How does a small antibody domain grip a surface where acidic and basic side chains lie side by side, among aromatic rings and exposed backbone? Every polar group it covers gives up water and needs a suitable partner in return. The surface here belongs to Actin-binding Rho-activating protein, and the binder is a nanobody with three binding loops, CDR1 to CDR3. The structures and effects on binding that follow are presumably reasonable guesses from a structure prediction model, and none has been measured.

Target sequence: MRGKDAHAHIGKEMEELCLVIRNTGKKEQDGQVRITFKQLFDRYVTISNKLVGVLLRARKYGLVDFEGEMLWQGKDDSVVITLFEDKDYPGIS

Starting nanobody: QVQLVETGGGLVQPGGSLRLSCTASGFGVSSRRMTWYRQAPGKQRELVAVISGDGSFINYTDSVRGRFTISRDNTKNMVYLQMNSLKPEDTAVYYCNVGGSRSWGQGTQVTVSS

Backbone model:
């Protein structure tokens, strides 16, 4: 499906998120990449102040998952974020 | 307690249909990526179908595409797998999973045999 111009910008932020998680997190035995919110937040401090917003949207599109309705610095530092590397979705690679 | 319970499995002839249900308790499935996996004896657990929290992303493994349909009802905290045109190679224990969790339910057995 061809995206709109606004979706193209949102898509680039999600692409960057996936690259940061892939490069900073740990690839586990099931082929997925996992990182704590603390680790990702610390990495993102020099990139953008939109991390939580991008994470929520990436979860909506099925690219990542994590527990909870929101992520709060401090409270949710230990929440694990999973990046799904499924071959069956031709989205961000 | 956080649980996923799979139901709806059974014995069916080739070409038949089954509808699997996944009921979540202790947490909400809204906004969560939900996945059906299956595991045949002696084989690794394999992805069957995935659905995003709002349903905007759905995908299937090639061997079930066109025959199986994943869906969700967030108001009932449930996920479904409609399985049509069943084949003997679909025989497996089917599991639902939330967000790539390492915690698994007991699954539901699907057996396709004449």
């Amino acid at each position: 499906m061809r995206g709109k111009d606004a979706h193209a910008h949102i898509g680039k932020e999600m692409e960057e998120l996936c690259l940061v998680i892939r490069n900073t997190g740990k690839k586990e035995q099931d082929g997925q990449v996992r990182i704590t919110f603390k680790q990702l937040f610390d990495r993102y401090v020099t990139i953008s102040n939109k991390l939580v917003g991008v994470l929520l949207r990436a979860r909506k599109y099925g690219l990542v998952d994590f527990e909870g309705e929101m992520l709060w610095q401090g409270k949710d530092d230990s929440v694990v974020i999973t990046l799904f590397e499924d071959k069956d979705y031709p989205g961000i690679s | 307690q956080v649980q996923l319970v799979e139901t709806g499995g059974g014995l069916v002839q080739p070409g038949g249909s089954l509808r699997l249900s996944c009921t979540a308790s202790g947490f909400g499935v809204s906004s969560r990526r939900m996945t059906w996996y299956r595991q045949a004896p002696g084989k690794q657990r394999e992805l069957v179908a995935v659905i995003s929290g709002d349903g905007s992303f759905i995908n299937y493994t090639d061997s079930v595409r066109g025959r199986f349909t994943i869906s969700r009802d967030n108001t009932k905290n449930m996920v479904y797998l409609q399985m049509n045109s069943l084949k003997p190679e679909d025989t497996a224990v089917y599991y639902c999973n939330v967000g790539g969790s390492r915690s698994w339910g007991q699954g539901t057995q699907v057996t396709v045999s004449s």

Residues are numbered sequentially along each chain. Substitutions are always in the binder, and each variant is made from, and compared with, the best design so far.

Binder F57, in CDR2, rests against target Y89. What happens when F57I trades its ring for a branched aliphatic chain?

Result: Predicted binding is about the same, so the starting design stays. I57 packs against target Y61 and Y89, and binder N59 gains contact with target P90. Apparently this patch does not require a ring.

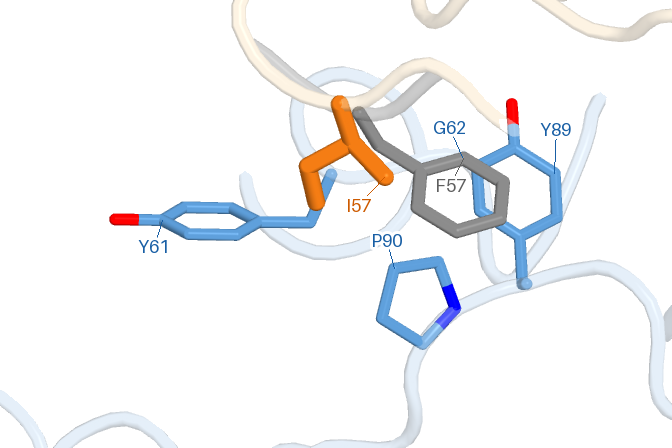
F57I beside target Y61, G62, Y89 and P90, with the old side chain gray, the new one orange and target residues blue. Throughout, dashed lines are the polar contacts of just the one model drawn; a bond that most other predictions lack is treated as absent in the text.

Binder S31 makes a backbone hydrogen bond with target R59, and S56 grazes target K60. Binder R102 forms a salt bridge with target E28 while lying near the like-charged R34. How does S31N+S56T+R102N fare?

Result: It ranks about level and is not kept. The pose shifts, N31 and T56 only brush the target, and N102 has no steady contact. The salt bridge seems dispensable here, perhaps because the nearby repulsion leaves with it.

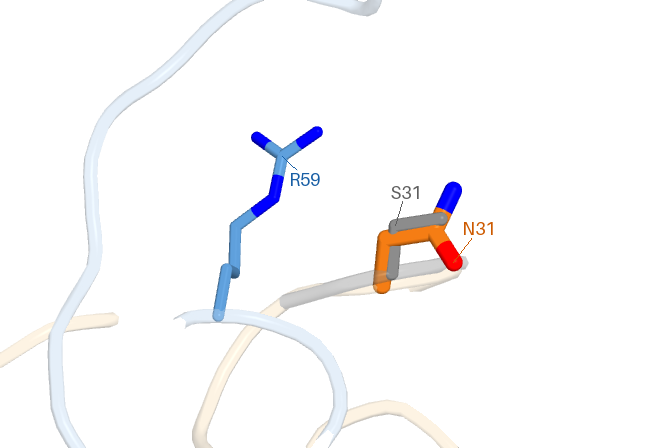
S31N beside target R59.

Binder R32 lies near target R59, packs on D65 and E67, forms a salt bridge with D65 and hydrogen-bonds to the F66 backbone. Binder R33 packs on target G62 and F84 and makes backbone-mediated hydrogen bonds with G62 and D65. The backbone of binder G100 bonds to target R34. What does R32P+R33Q+G100Y do?

Result: Predicted binding is far weaker, and no reliable pose emerges. Removing both arginines from beside an acidic loop is a plausible cause, though replacing the flexible glycine could also contribute.

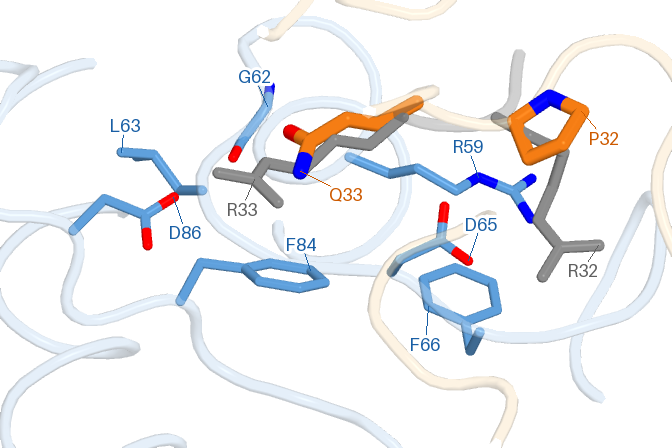
R32P and R33Q laid onto the earlier pose, near target R59, G62, D65, F66 and F84.

R32D+R33I+F57M changes the same arginines, along with the ring that touches target Y89. Does the site accept an acid and two nonpolar chains?

Result: The variant ranks far worse and cannot be placed with confidence. D32 would face the acidic target D65 and E67, a likely repulsion, although its effect is not isolated.

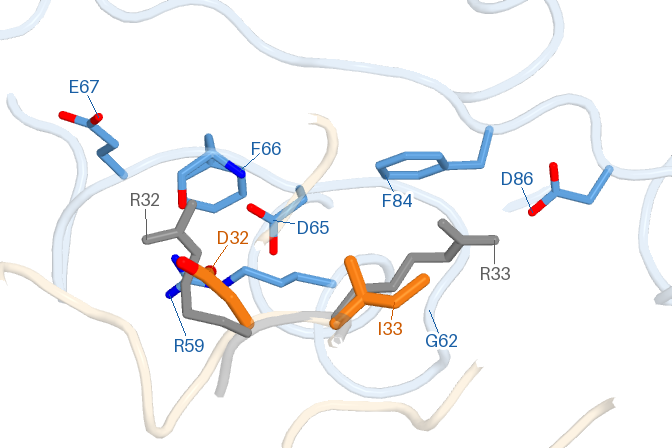
R32D and R33I laid onto the earlier pose, near target G62, D65, E67 and F84.

F57W alone enlarges the ring next to target Y89. What does the extra surface do?

Result: The ranking hardly moves, and F57 stays. W57 hydrogen-bonds to the backbone of target Y61 and packs on G62 and P90. However, the pose shifts, costing binder R32 its packing on target E67 and binder R33 its backbone bond to target D65. Gains and losses may cancel.

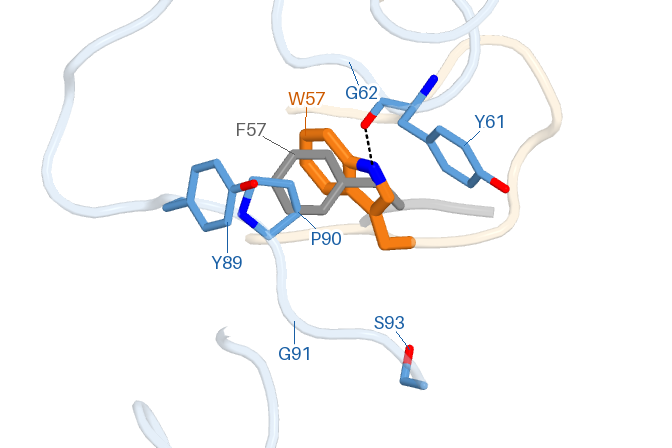
F57W among target Y61, G62, Y89 and P90.

Binder S31 has its backbone bond to target R59, G53 skims target K60, and S101 has no steady partner. What follows from S31R+G53A+S101P?

Result: The combination is predicted to impair binding greatly, leaving the pose uncertain. An arginine beside target R59 could be repelled, or proline could distort CDR3.

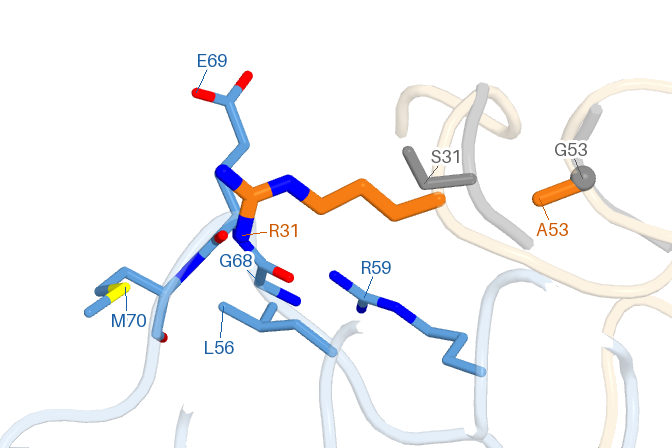
S31R and G53A laid onto the earlier pose, near target L56, R59 and E69.

S31N+F57Y+G99A alters the binder's contacts with target R59 and Y89, plus a glycine that lightly touches target D65, T82 and F84. How do these small additions rank?

Result: Worse, with no dependable pose. S31N appeared in a neutral variant earlier, so suspicion leans toward the tyrosine hydroxyl or the methyl at 99.

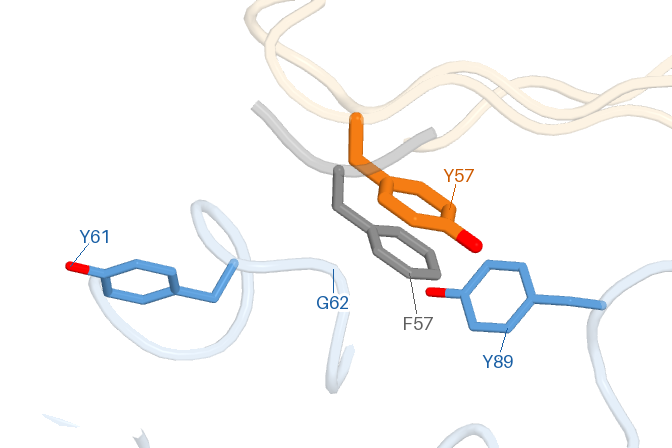
F57Y beside target Y61, G62 and Y89.

Binder D54 packs against target K60 and forms a salt bridge with it. R32K+G53Y+D54N neutralizes that acid, enlarges the glycine grazing K60, and puts lysine opposite target D65. What is the net effect?

Result: Predicted binding is much weaker, and the placement is unreliable. Lysine keeps the charge but lacks arginine's spread of hydrogen-bond donors, and either change near K60 might also be costly.

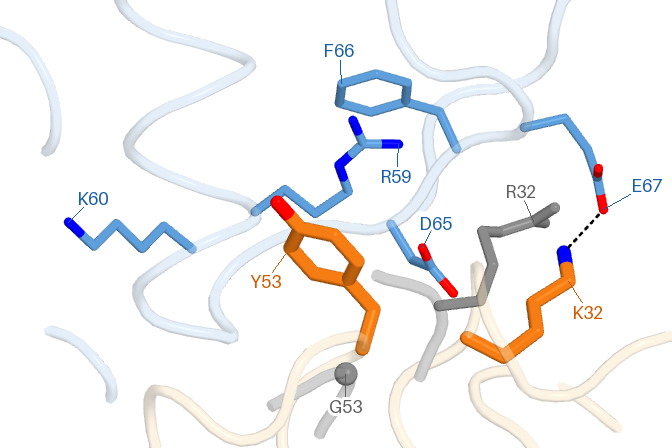
R32K and G53Y near target R59, K60, D65 and E67.

D54W replaces only the acid paired with target K60. Can a broad ring against the lysine's hydrocarbon stem serve instead?

Result: This single substitution ranks far worse and yields no trustworthy pose. Position 54 clearly matters to the prediction, presumably through lost charge pairing, added bulk, or both.

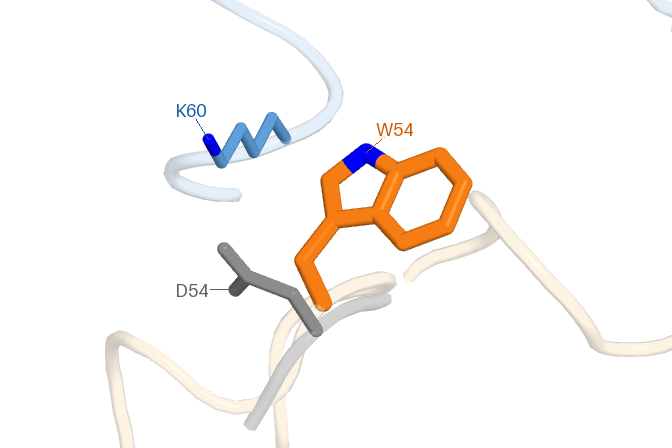
D54W laid onto the earlier pose, beside target K60.

R33L+F57Y+G100S changes the binder residues that meet target G62, D65 and F84, target Y89, and target R34, respectively. With R32 untouched, what happens?

Result: Predicted binding is far weaker, without a settled pose. Keeping R32 is evidently not enough, though the loss cannot be pinned on any one substitution.

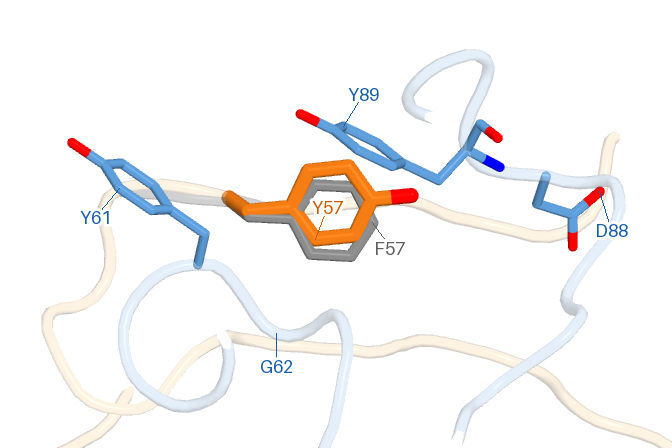
F57Y laid onto the earlier pose, near target Y61, G62, D88 and Y89.

Binder S52 hydrogen-bonds to the backbone of target K60. How does S52D, a second acid near this lysine, compare?

Result: It is predicted to impair binding. D52 forms a salt bridge with target K87 as the pose shifts. Binder R32 stops packing on target E67, R33 loses its backbone bond to target D65, and D54 stops packing on target K60. The new ion pair seems a poor trade for these.

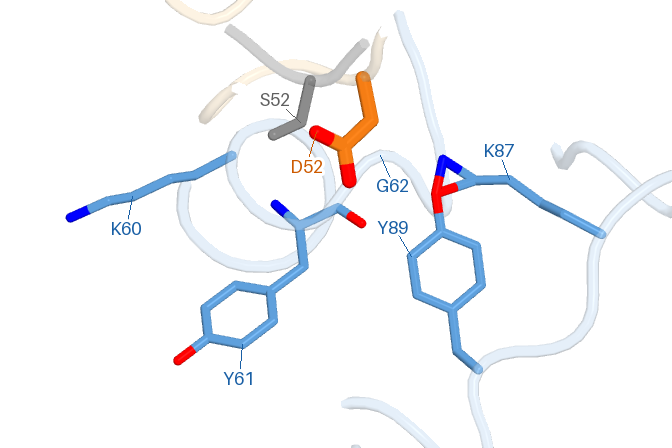
S52D among target K60, Y61, G62 and K87.

Binder G28 has no steady contact, S31 holds target R59 through a backbone bond, and G53 only skims target K60. What comes of filling them out with G28N+S31I+G53A?

Result: Predicted binding is stronger, and this becomes the best design so far, with all three substitutions carried forward. In a shifted pose, N28 hydrogen-bonds to target E69, I31 keeps the backbone bond and packs on R59 and E69, and A53 packs on K60. Nonpolar groups probably suit the hydrocarbon stems of these charged residues, but the credit cannot be divided.

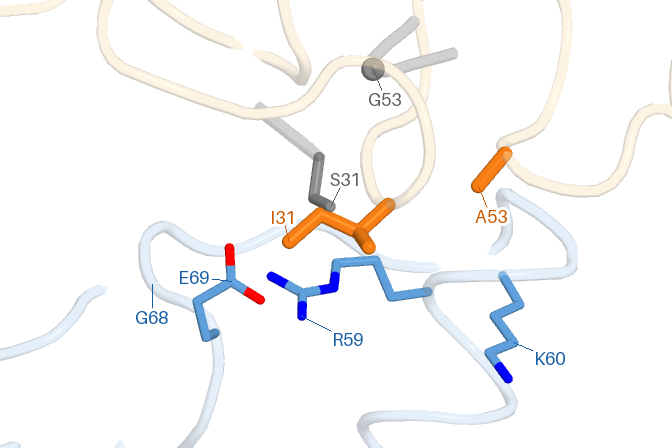
S31I and G53A beside target R59, K60, G68 and E69.

Binder I31 now lies against target R59 and E69, while R32 and R102 still pair with target D65 and E28. How does I31L+R32G+R102Y fare?

Result: It ranks far worse, and its pose is undetermined. Glycine removes every side-chain contact at 32, which seems the likeliest cause, though the other changes may add to it.

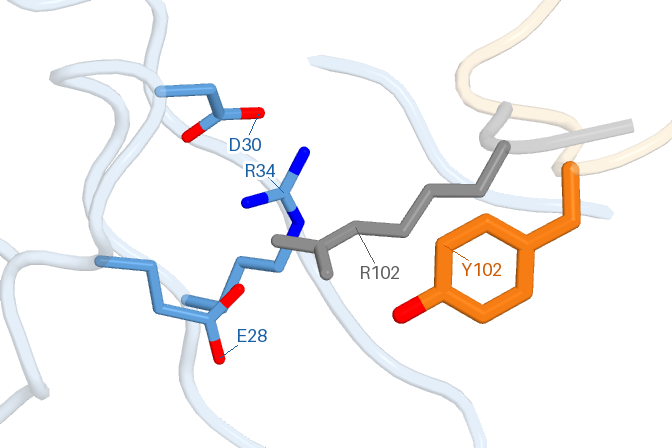
R102Y laid onto the earlier pose, near target E28, D30 and R34.

I31W+R32Q+S56G enlarges the residue on target R59 and E69, neutralizes the partner of D65, and trims a serine now brushing target Y61. Can size and neutral hydrogen bonds stand in for charge?

Result: Predicted binding is much weaker, with no convincing placement. Glutamine cannot form the salt bridge, and tryptophan may crowd the loop.

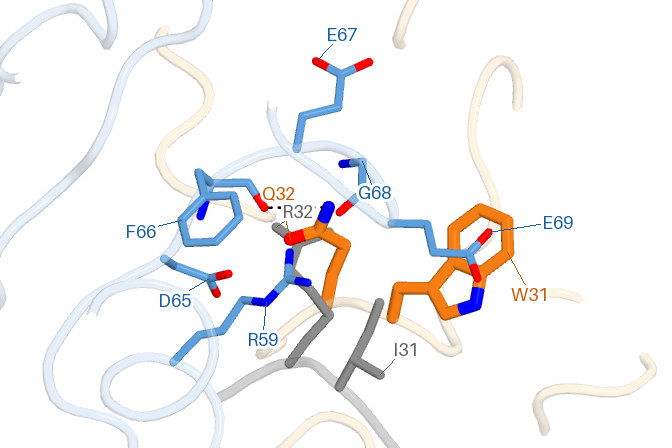
I31W and R32Q near target R59, D65, E67 and E69.

Binder R32 still engages target D65, F66 and E67, R33 lies on target G62 and F84 with its backbone bonded to D65, and I58 has no steady contact. What does R32Y+R33K+I58M do?

Result: The combination is predicted to impair binding severely, and the pose is unresolved. A positive charge at 33 does not rescue it, suggesting that the arginines' shape or the charge at 32 matters.

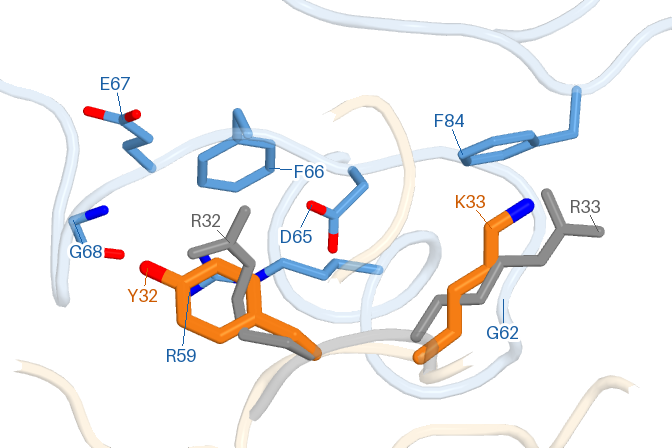
R32Y and R33K laid onto the earlier pose, near target G62, D65, E67 and F84.

V29I+I31T+S101G changes two binder residues without steady contacts and makes the one packed on target R59 and E69 smaller and more polar. How does it rank?

Result: Far worse. The pose moves, and T31 only grazes target R59 and K60. Binder D54 loses its packing on K60, although R33 gains target Y89. Lost packing at 31 may contribute, and I29 and G101, still without steady contacts, could alter loop shape.

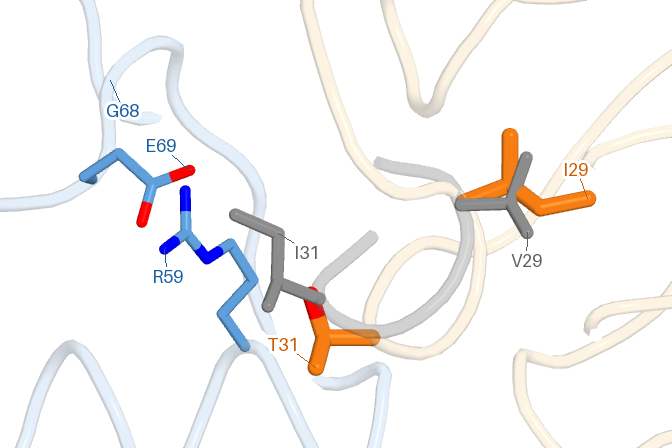
I31T and V29I near target R59, G68 and E69.

Binder F57 packs on target Y89, G99 lightly touches target D65 and F84, and R102 pairs with target E28. What is the effect of F57Y+G99M+R102L?

Result: Predicted binding is weaker. In the altered pose, Y57 merely brushes target Y61 and D86, M99 makes only glancing contacts, and L102 has no steady partner. Binder G100 also loses its backbone bond to target R34, so the added nonpolar bulk seems to find little to pack on.

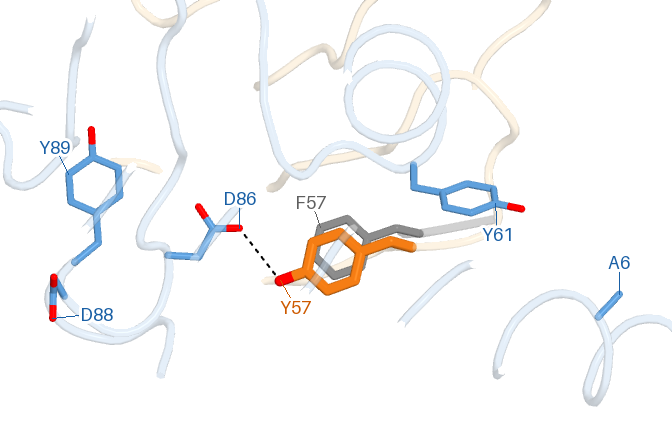
F57Y among target A6, Y61, D86 and Y89.

Binder N28 hydrogen-bonds to target E69. What happens when N28Y puts a phenol ring there?

Result: The variant ranks far worse. Y28 packs on E69 without the hydrogen bond, the pose shifts, and binder N59 loses a contact with target Y89. Since glycine served here at the start, a bulky ring against the acid may matter more than the missing bond.

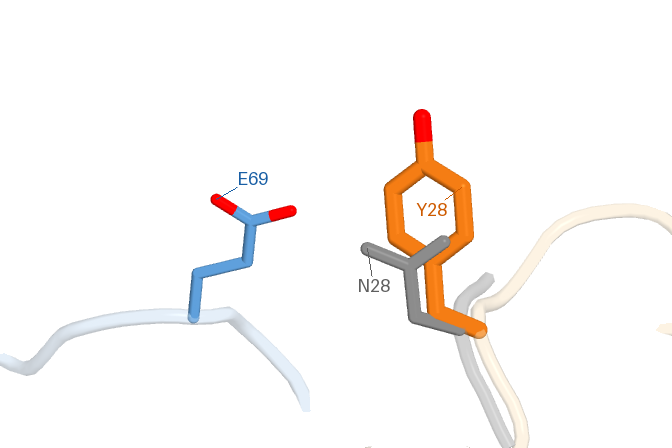
N28Y beside target E69.

Binder R102 sits between attraction to target E28 and repulsion from target R34. Does R102K, with the same charge in a smaller head group, change the balance?

Result: It is predicted to improve binding and is kept. K102 retains both the salt bridge and the like-charged neighbor, while the pose shifts and binder framework residue L47 gains packing on target Y89. The local contacts do not explain the gain, which may come from that repositioning.

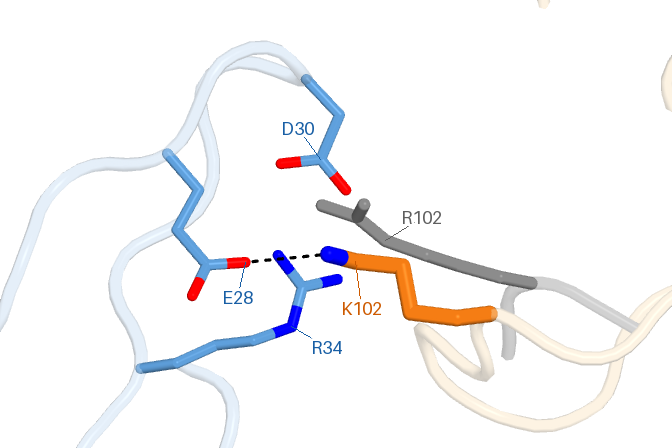
R102K near target E28, D30 and R34.

The best design overall carries G28N+S31I+G53A+R102K. It ranks far better than the start, and its predicted interface is moderately confident.

Final nanobody: QVQLVETGGGLVQPGGSLRLSCTASGFNVSIRRMTWYRQAPGKQRELVAVISADGSFINYTDSVRGRFTISRDNTKNMVYLQMNSLKPEDTAVYYCNVGGSKSWGQGTQVTVSS

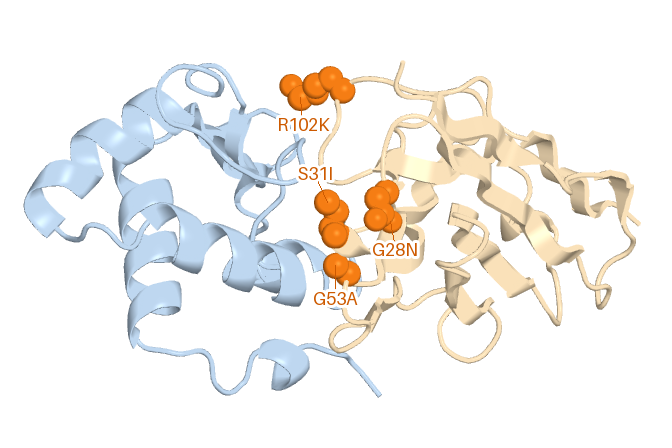
The final complex, with the target pale blue, the binder pale orange and the side chains that differ from the start as orange spheres.

For this target, the predictions favor keeping binder R32 against target D65, F66 and E67, and binder R33 across target G62, F84 and Y89. Every variant that replaces either ranks far worse, although neither is ever changed alone.

Around target R59, K60 and E69, they favor modest nonpolar side chains, I31 and A53, introduced together with a small polar N28. They also favor D54, which in the final model packs on target K60 and shares a backbone hydrogen bond with it, though the original salt bridge is no longer evident.

Binder position 57 accepts phenylalanine, isoleucine or tryptophan, and the final F57 packs on target A6, H7 and Y89. In CDR3, the predictions favor lysine over arginine opposite target E28, with G100 left to bond to target R34 through its backbone.

The clearest things to avoid are tyrosine at binder position 28, tryptophan at 54 and aspartate at 52, each of which weakens predicted binding alone. Tyrosine at 57 and larger residues at 99 are suspect only from combinations. Overall, the predictions favor small additions that preserve the existing polar contacts.